A histidine on a strand of 7,8-dihydroneopterin aldolase from Prevotella amnii marks the site considered here, which also takes in a short helix and nearby loops. A three-helix minibinder of 92 residues is set against this target. All structures and binding effects below are computed, and none is measured.

Target sequence: MLLTSSFIYIHHLKIHSYIGVSEQEKIVGNDYIVDLKIKRNIIKAIMSDDVKDTINYASVYDVIKKTMSYSCNLLEYAAGRIGESLFEQFPQIEAITILLTKKNPPMEADCYGASVELHLMNEKNITKNIALSKKR

Starting binder sequence: GSEAEKEAKRLFKKAKKNLQKFFKKLPKEERIKIAKKFLKNFKKKVKKYEKKLEEYRKSGGASKASIRSALRKLYTYRYVVKYLEKYLKENQ

A model of the two together, with the target as the first chain:
Amino acid sequence: MLLTSSFIYIHHLKIHSYIGVSEQEKIVGNDYIVDLKIKRNIIKAIMSDDVKDTINYASVYDVIKKTMSYSCNLLEYAAGRIGESLFEQFPQIEAITILLTKKNPPMEADCYGASVELHLMNEKNITKNIALSKKR
Amino acid sequence: GSEAEKEAKRLFKKAKKNLQKFFKKLPKEERIKIAKKFLKNFKKKVKKYEKKLEEYRKSGGASKASIRSALRKLYTYRYVVKYLEKYLKENQ
Repeated sequence: MLLTSSFIYIHHLKIHSYIGVSEQEKIVGNDYIVDLKIKRNIIKAIMSDDVKDTINYASVYDVIKKTMSYSCNLLEYAAGRIGESLFEQFPQIEAITILLTKKNPPMEADCYGASVELHLMNEKNITKNIALSKKR
Repeated sequence: GSEAEKEAKRLFKKAKKNLQKFFKKLPKEERIKIAKKFLKNFKKKVKKYEKKLEEYRKSGGASKASIRSALRKLYTYRYVVKYLEKYLKENQ
């Protein structure tokens, strides 16, 4: 059996945090939803049935929760910090798609949420791929 | 119910600390002015979530999670309003 690609998803992770420029957002905070698509080779877990050979969902949650515990102004910044923290904690991750949604944003319009979506690649993998492409 | 209120108390404790830090950075005259502005804004949030919960009750179709989330927000904003009202009474 040959594994060509594999993905681990976290759907609709609810986090309370203090992102935004307004004082009300910094005082009371708001509710956020994090959706992740994690590209990582999981062939070892497929073969071993061992939780040590995959990504522990609780550890991913802990990274996200800790990262979002720091106040900041922008959704973009928060999403970027989540990506960096996940690559640092889980260096075997190849790529991450992050969708970060602020529910009920403080705006005149009434909407469910405002989101930023990032498609991030682990720089270690980019450097390796560049080195391989130069090898001819 | 009870879980939404427990979460709201925890969030209020954080909001109270954040308010105290914010007011400490301001001249005393500005503290009253800003507290009045915040009180007006948070009262609007209370009315918004009171209306949302009333709509949920009338429709009967809202999920338990939606009701709990709205209750948590309502209780949190009510605690913040009560704190600001007390703050203004003591400092005006």

Each mutant is made from the working design, the best so far, and compared with it. Replacements are always in the binder.

## Mutant 1

Problem: Ala15, in the first helix, packs against the target's Ile27 and Val28. Can Ala15Leu out-bind the working design?

Solution: No, it is predicted to fall far short. No reliable bound arrangement emerges. Alanine probably fits a space too tight for leucine.

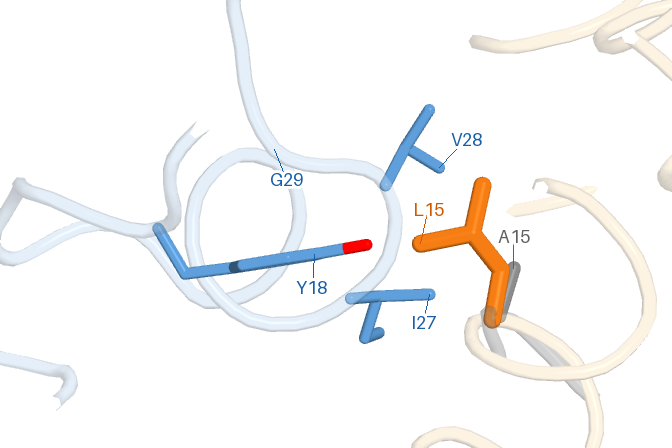
Ala15Leu, laid onto the earlier pose near target Tyr18, Ile27 and Val28, with the old side chain gray, the new one orange and target residues blue. Each close-up shows one of several predicted models, with close polar atoms joined by dashes; the description keeps to bonds found in a majority of the models.

## Mutant 2

Problem: Asn18 hydrogen-bonds to the target's backbone at Lys26 and Ile27, Lys73 forms a salt bridge with target Asp31, and Thr76 grazes target Val28. How does binding compare after Asn18Ala, Lys73Thr and Thr76Tyr?

Solution: Predicted binding is much weaker, and the binder's placement is uncertain. Alanine cannot make asparagine's side-chain hydrogen bonds, though any of the replacements could be responsible.

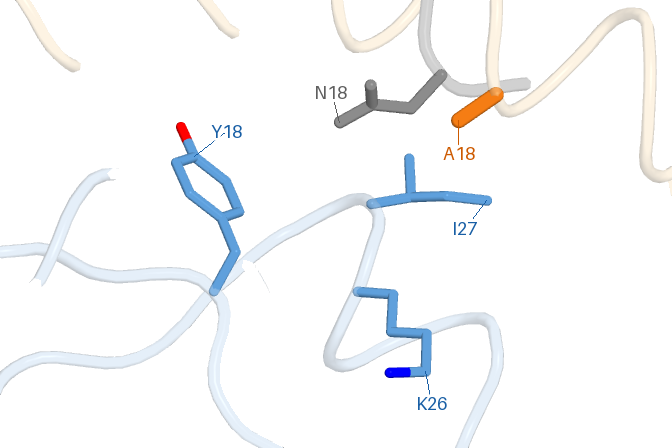
Asn18Ala beside target Tyr18, Lys26 and Ile27.

## Mutant 3

Problem: Leu19 rests on target Ile27, Phe42 covers target Gln24 and Val28, and Lys52 brushes target Asn104. True or false: Leu19Phe, Phe42Pro and Lys52Val together boost affinity?

Solution: False; predicted affinity goes down. Phe19 reaches both Ile27 and Val28 of the target, but Pro42 hardly meets Gln24, and Asn18 loses its bond to target Lys26. Proline may hurt both by removing an aromatic ring and by disturbing the second helix.

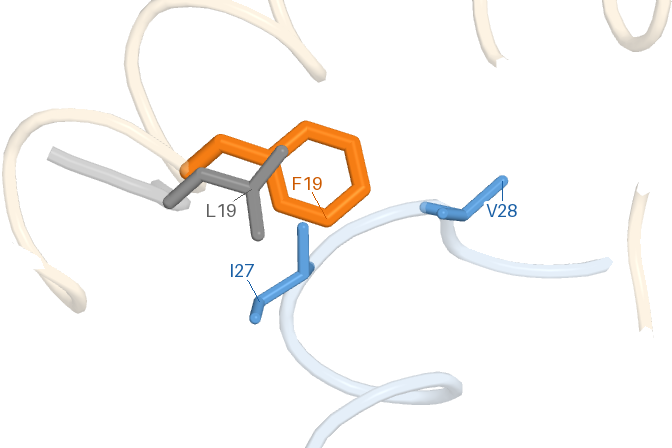
Leu19Phe beside target Ile27 and Val28.

## Mutant 4

Problem: Ala15, Asn18 and Thr76 all lie against the target's Lys26 to Val28 stretch. Can the mutant with Ala15Met, Asn18Tyr and Thr76Phe out-bind the working design?

Solution: No, it falls far behind in the prediction, without a dependable pose. Every new side chain is larger, so crowding is plausible, in keeping with Ala15Leu.

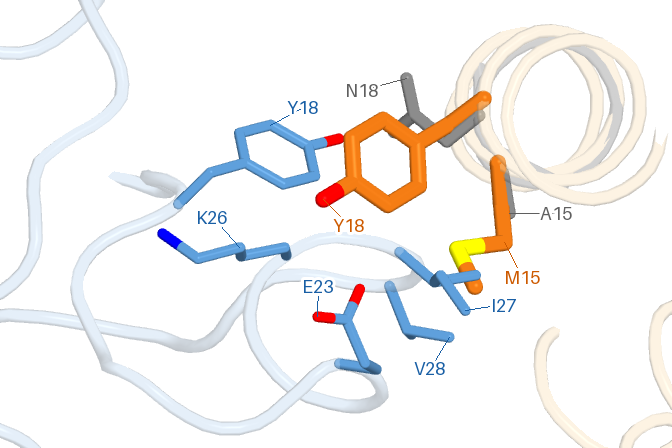
Asn18Tyr and Ala15Met, laid onto the earlier pose near target Lys26, Ile27 and Val28.

## Mutant 5

Problem: Leu11 packs against target His16, Phe22 against target Glu23, and Asn41 skims target Gln24. How does binding compare after Leu11Ser, Phe22His and Asn41His?

Solution: It is predicted to be much weaker, and the model cannot place the binder with confidence. Making two hydrophobic contact residues polar may be the cause, but their effects are not separated.

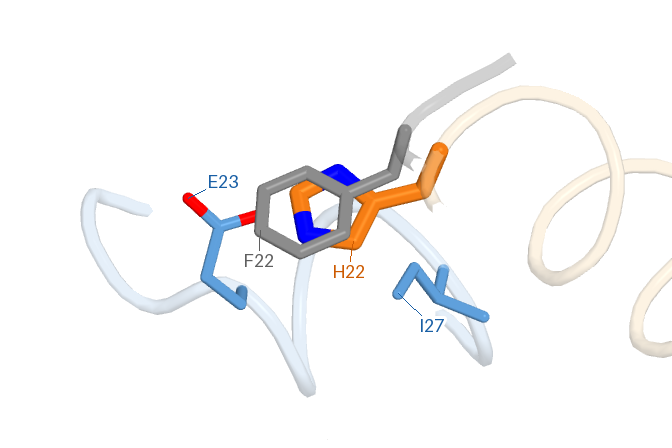
Phe22His beside target Glu23 and Ile27.

## Mutant 6

Problem: Lys73, in the third helix, pairs with target Asp31. True or false: Lys73Met boosts affinity?

Solution: True, predicted affinity goes up, and this becomes the working design. Met73 gives up the salt bridge and packs against target His16. Elsewhere, Lys48 hydrogen-bonds to the backbone of target Pro105, and Lys52 to target Asn104. A flexible, nonpolar side chain probably suits the histidine ring and avoids the cost of stripping water from a charge.

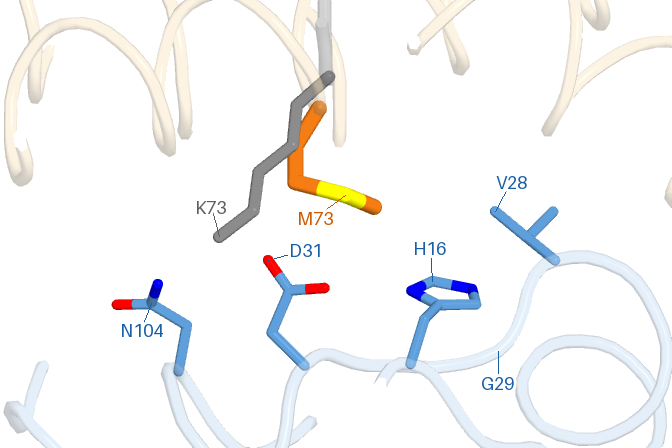
Lys73Met among target His16, Val28 and Asp31.

## Mutant 7

Problem: Asn18 bonds to the target's backbone, Phe22 lies on target Glu23, and Met73 on target His16. Can the mutant with Asn18Asp, Phe22Tyr and Met73Gln out-bind the working design?

Solution: No, it is predicted to fall far short, with no convincing pose. Aspartate cannot donate hydrogen bonds to backbone carbonyls as asparagine can, and glutamine is more polar than methionine. Either might matter.

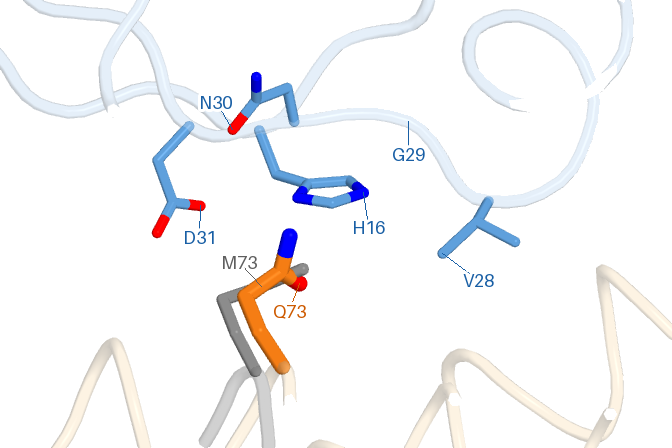
Met73Gln among target His16, Val28 and Asp31.

## Mutant 8

Problem: Lys51, in the second helix, has no lasting contact with the target. How does Lys51Arg bind by comparison?

Solution: It is predicted to bind about as the working design does, and is not kept. Arg51 also stays clear of the target. Lys48 loses its bond to target Pro105, apparently at little cost.

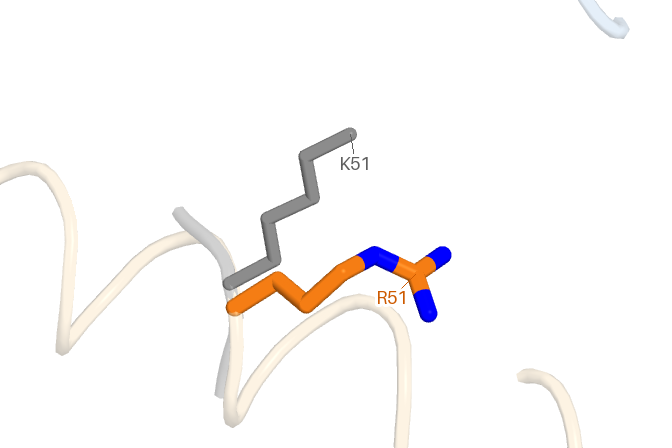
Lys51Arg, with no target residue near enough to draw.

## Mutant 9

Problem: Gln20 makes no regular target contact, Ala65 grazes the target's Lys14, and Ser69 hydrogen-bonds to target Asp31. True or false: Gln20Lys, Ala65Ser and Ser69Asp together boost affinity?

Solution: True, computed affinity rises, and all three enter the working design. Ser65 hydrogen-bonds to the target's Lys14, and Asp69 forms a salt bridge with it, while Lys20 stays off the interface. Engaging that lysine probably outweighs putting Asp69 near the like-charged target Asp31, although no single replacement can claim the gain.

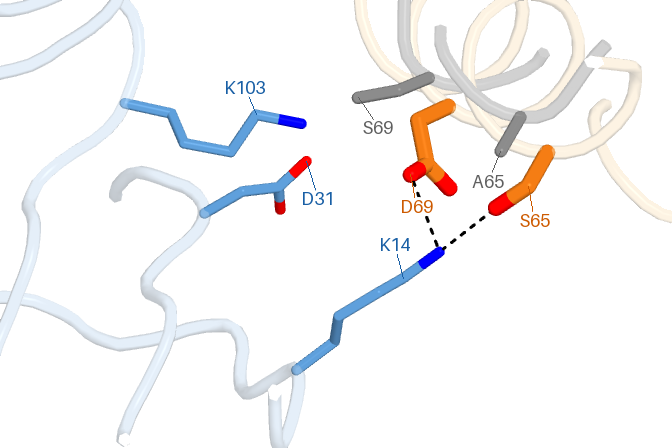
Ser69Asp and Ala65Ser near target Lys14, Asp31 and Lys103.

## Mutant 10

Problem: Arg10 is off the interface, Phe22 packs against target Glu23, and Lys45 brushes target Asn104 and Pro106. Can the mutant with Arg10Pro, Phe22Tyr and Lys45Glu out-bind the working design?

Solution: No, the prediction is roughly a tie. Tyr22 loses steady contact, while Glu45 settles against target Gln24 and Pro106, and Asn41 bonds to target Glu23. Gains and losses may cancel, and the working design stays.

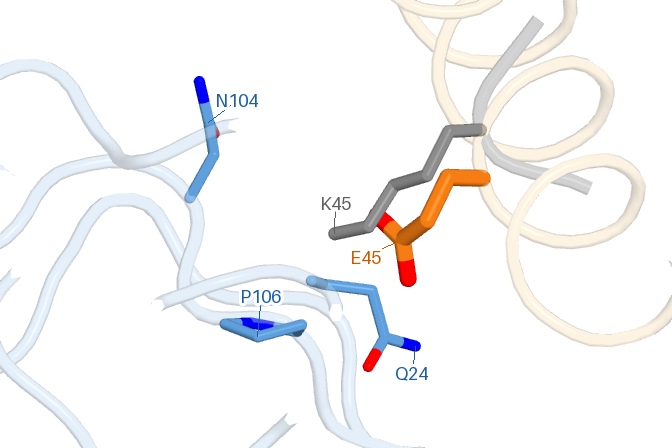
Lys45Glu near target Gln24, Asn104 and Pro106.

## Mutant 11

Problem: Lys51 still makes no steady target contact in the updated working design. How does Lys51Arg compare in this setting?

Solution: Predicted binding is again about the same. Arginine preserves the charge and finds no partner, so there seems little to gain.

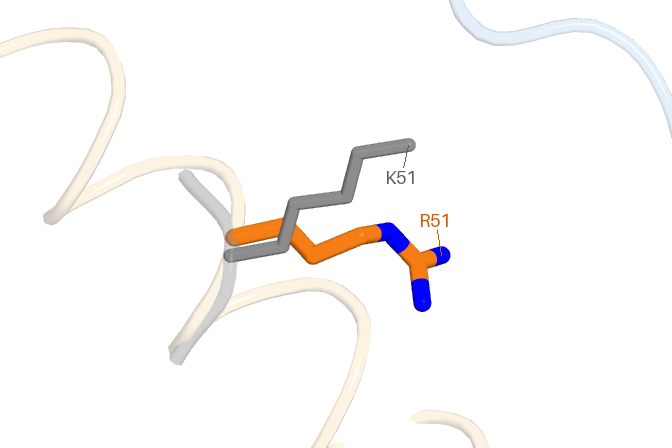
Lys51Arg, with no target residue within drawing range.

## Mutant 12

Problem: Lys45 lightly touches target Asn104 and Pro106. True or false: Lys45Glu alone boosts affinity?

Solution: False; predicted affinity stays level. Glu45 packs against target Pro106, and Lys48 regains its bond to target Pro105. Tolerance of a reversed charge suggests that charge matters little here.

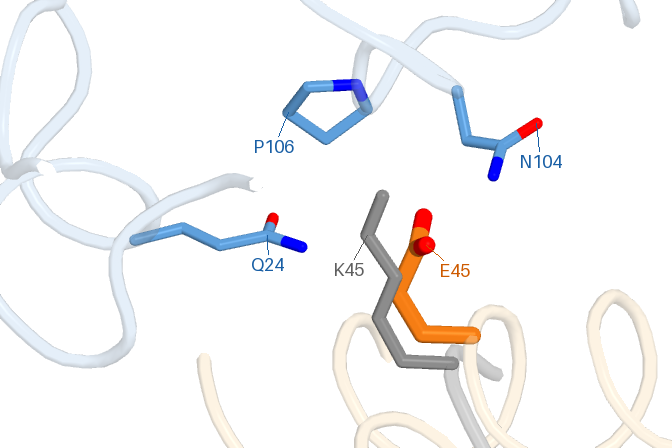
Lys45Glu beside target Gln24, Asn104 and Pro106.

## Mutant 13

Problem: Leu11 rests on target His16, Lys48 skims target Asn104, Pro105 and Asp110, and Asp69 pairs with target Lys14. Can the mutant with Leu11Glu, Lys48Arg and Asp69Asn out-bind the working design?

Solution: No, it trails badly in the prediction. Arg48 gains a salt bridge to target Asp110, but Asn69 loses the one to target Lys14. That loss, and the charge Glu11 brings against target His16, are plausible causes.

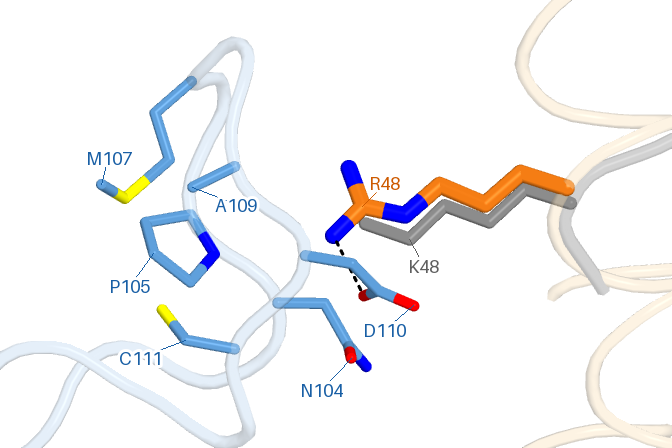
Lys48Arg near target Asn104, Pro105 and Asp110.

## Mutant 14

Problem: The binder's Lys14 packs against target Tyr18, Ser65 bonds to the target's Lys14, and Met73 lies on target His16. How does binding compare after Lys14Leu, Ser65Tyr and Met73Glu?

Solution: Predicted binding is weaker. Leu14 scarcely reaches the target's tyrosine, Tyr65 has no stable partner, and Glu73 sits near the like-charged target Asp31. Lost contacts and repulsion probably both contribute.

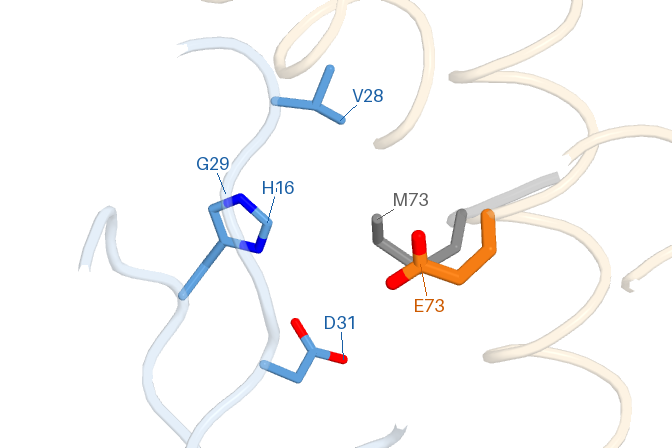
Met73Glu among target His16, Val28 and Asp31.

## Mutant 15

Problem: Leu11 contacts target His16, Lys48 grazes the loop around target Pro105, and Arg72 forms a salt bridge with target Asp31. True or false: Leu11Lys, Lys48Leu and Arg72Met together boost affinity?

Solution: False; predicted affinity drops sharply. Lys11 bonds to target His16 and Asp31, and Leu48 packs along target Pro106 to Glu108. However, Met72 cannot keep the salt bridge, and the first helix loses contacts with target Tyr18, Lys26 and Ile27. The binder seems to shift, trading central contacts for less useful ones.

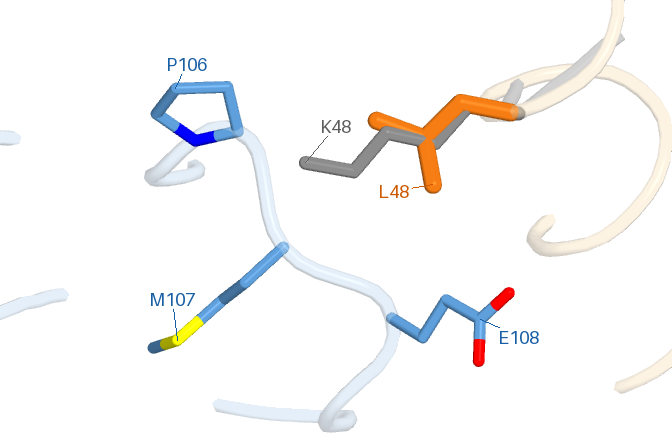
Lys48Leu near target Pro106, Met107 and Glu108, with the old binder laid onto the new pose.

## Mutant 16

Problem: Phe22 lies against target Glu23. Can Phe22Tyr alone out-bind the working design?

Solution: No, it is predicted to tie. Tyr22 makes the same contact, and its hydroxyl appears to add nothing. This points to the other replacements as the likelier trouble in mutant 7.

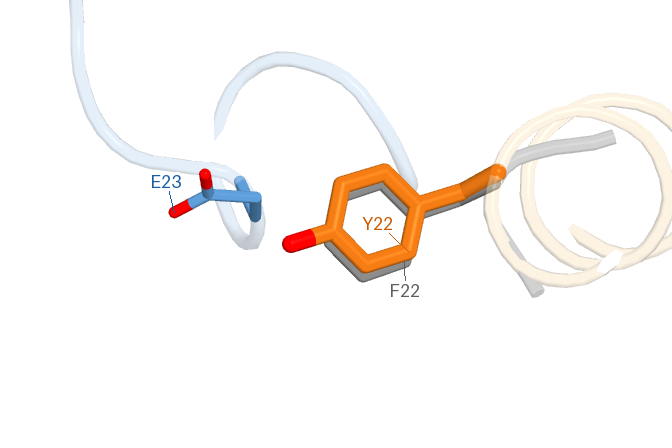
Phe22Tyr beside target Glu23.

## Mutant 17

Problem: Ser2 and Ile34 have no regular target contacts, and Lys45 brushes target Asn104 and Pro106. How does binding compare after Ser2Met, Ile34Gly and Lys45Gln?

Solution: Modelled binding is essentially unchanged. Met2 and Gly34 remain off the interface, and Gln45 only skims target Pro106. Phe42 gains contact with target Ile27 without evident benefit.

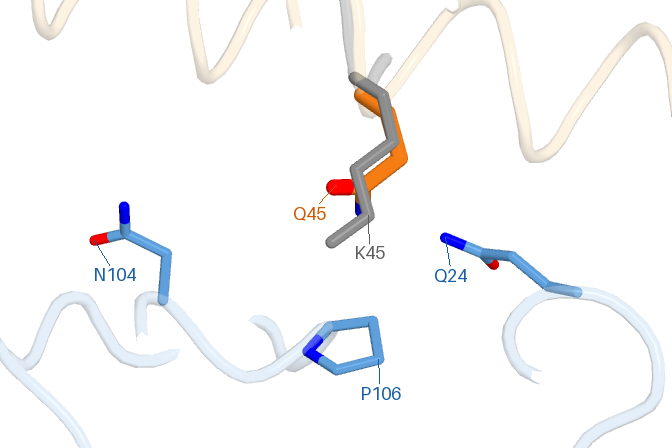
Lys45Gln near target Gln24, Asn104 and Pro106.

## Mutant 18

Problem: Leu11 packs against target His16, as does Met73. True or false: Leu11Lys alone boosts affinity?

Solution: False; predicted affinity goes down. Lys11 still lies on the histidine, but Met73 no longer does. A nonpolar residue here probably helps hold that patch together, which also fits the losses in the mutants carrying serine or glutamate.

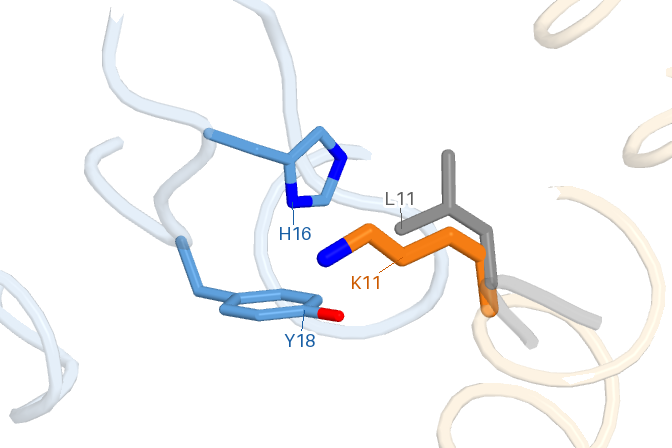
Leu11Lys beside target His16 and Tyr18.

## Mutant 19

Problem: Lys45 makes only glancing contact with target Asn104 and Pro106. Can Lys45Gln alone out-bind the working design?

Solution: No, the two are about level in the prediction. Gln45 just reaches target Gln24 and Pro106. Positive, negative and neutral side chains all fare alike, suggesting a peripheral position.

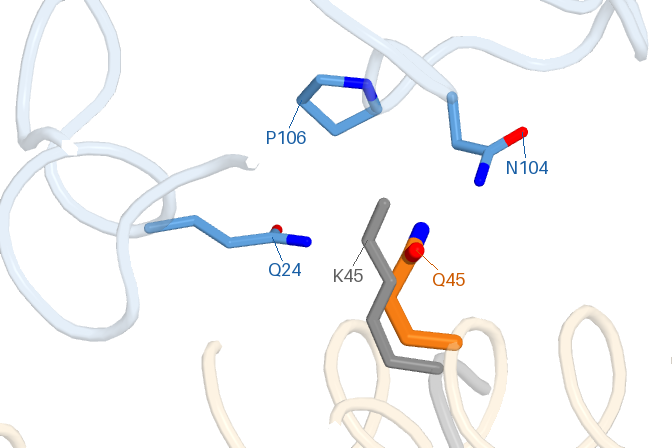
Lys45Gln beside target Gln24, Asn104 and Pro106.

## What the target wants

The best design is mutant 9, carrying Gln20Lys, Ala65Ser, Ser69Asp and Lys73Met. It is predicted to bind far better than the start, with a confidently modelled interface.

Final binder sequence: GSEAEKEAKRLFKKAKKNLKKFFKKLPKEERIKIAKKFLKNFKKKVKKYEKKLEEYRKSGGASKSSIRDALRMLYTYRYVVKYLEKYLKENQ

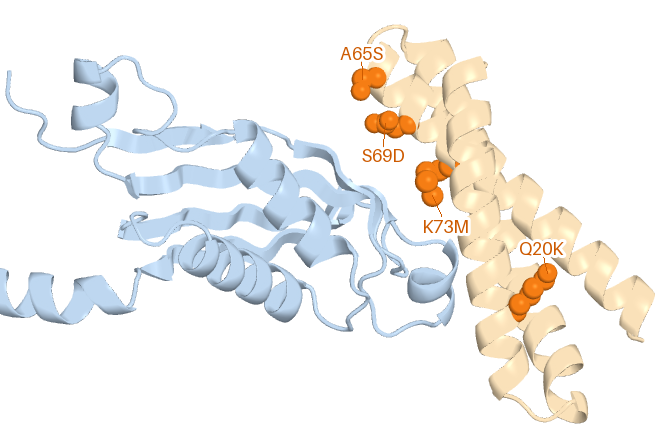
The final complex, with the target pale blue, the binder pale orange and side chains that differ from the start as orange spheres.

The predictions favor close nonpolar packing around the target's Ile27 and Val28, supplied by a small Ala15 with Leu19, Phe38, Phe42 and Tyr77. They favor keeping Asn18 for its bonds to the target's backbone, though it was only replaced in combination. Target His16 is best served by the nonpolar pair Leu11 and Met73. Polar partners suit the charges nearby: Ser65 and Asp69 for the target's Lys14, and Arg72 for its Asp31.

Binder positions 45 and 51 tolerate the polar side chains tried, and position 22 accepts phenylalanine or tyrosine. The predictions argue against bulk at binder position 15, charge at 11 or 73, and extra contacts with the target's Pro105 to Asp110 loop that come at the expense of the central patch.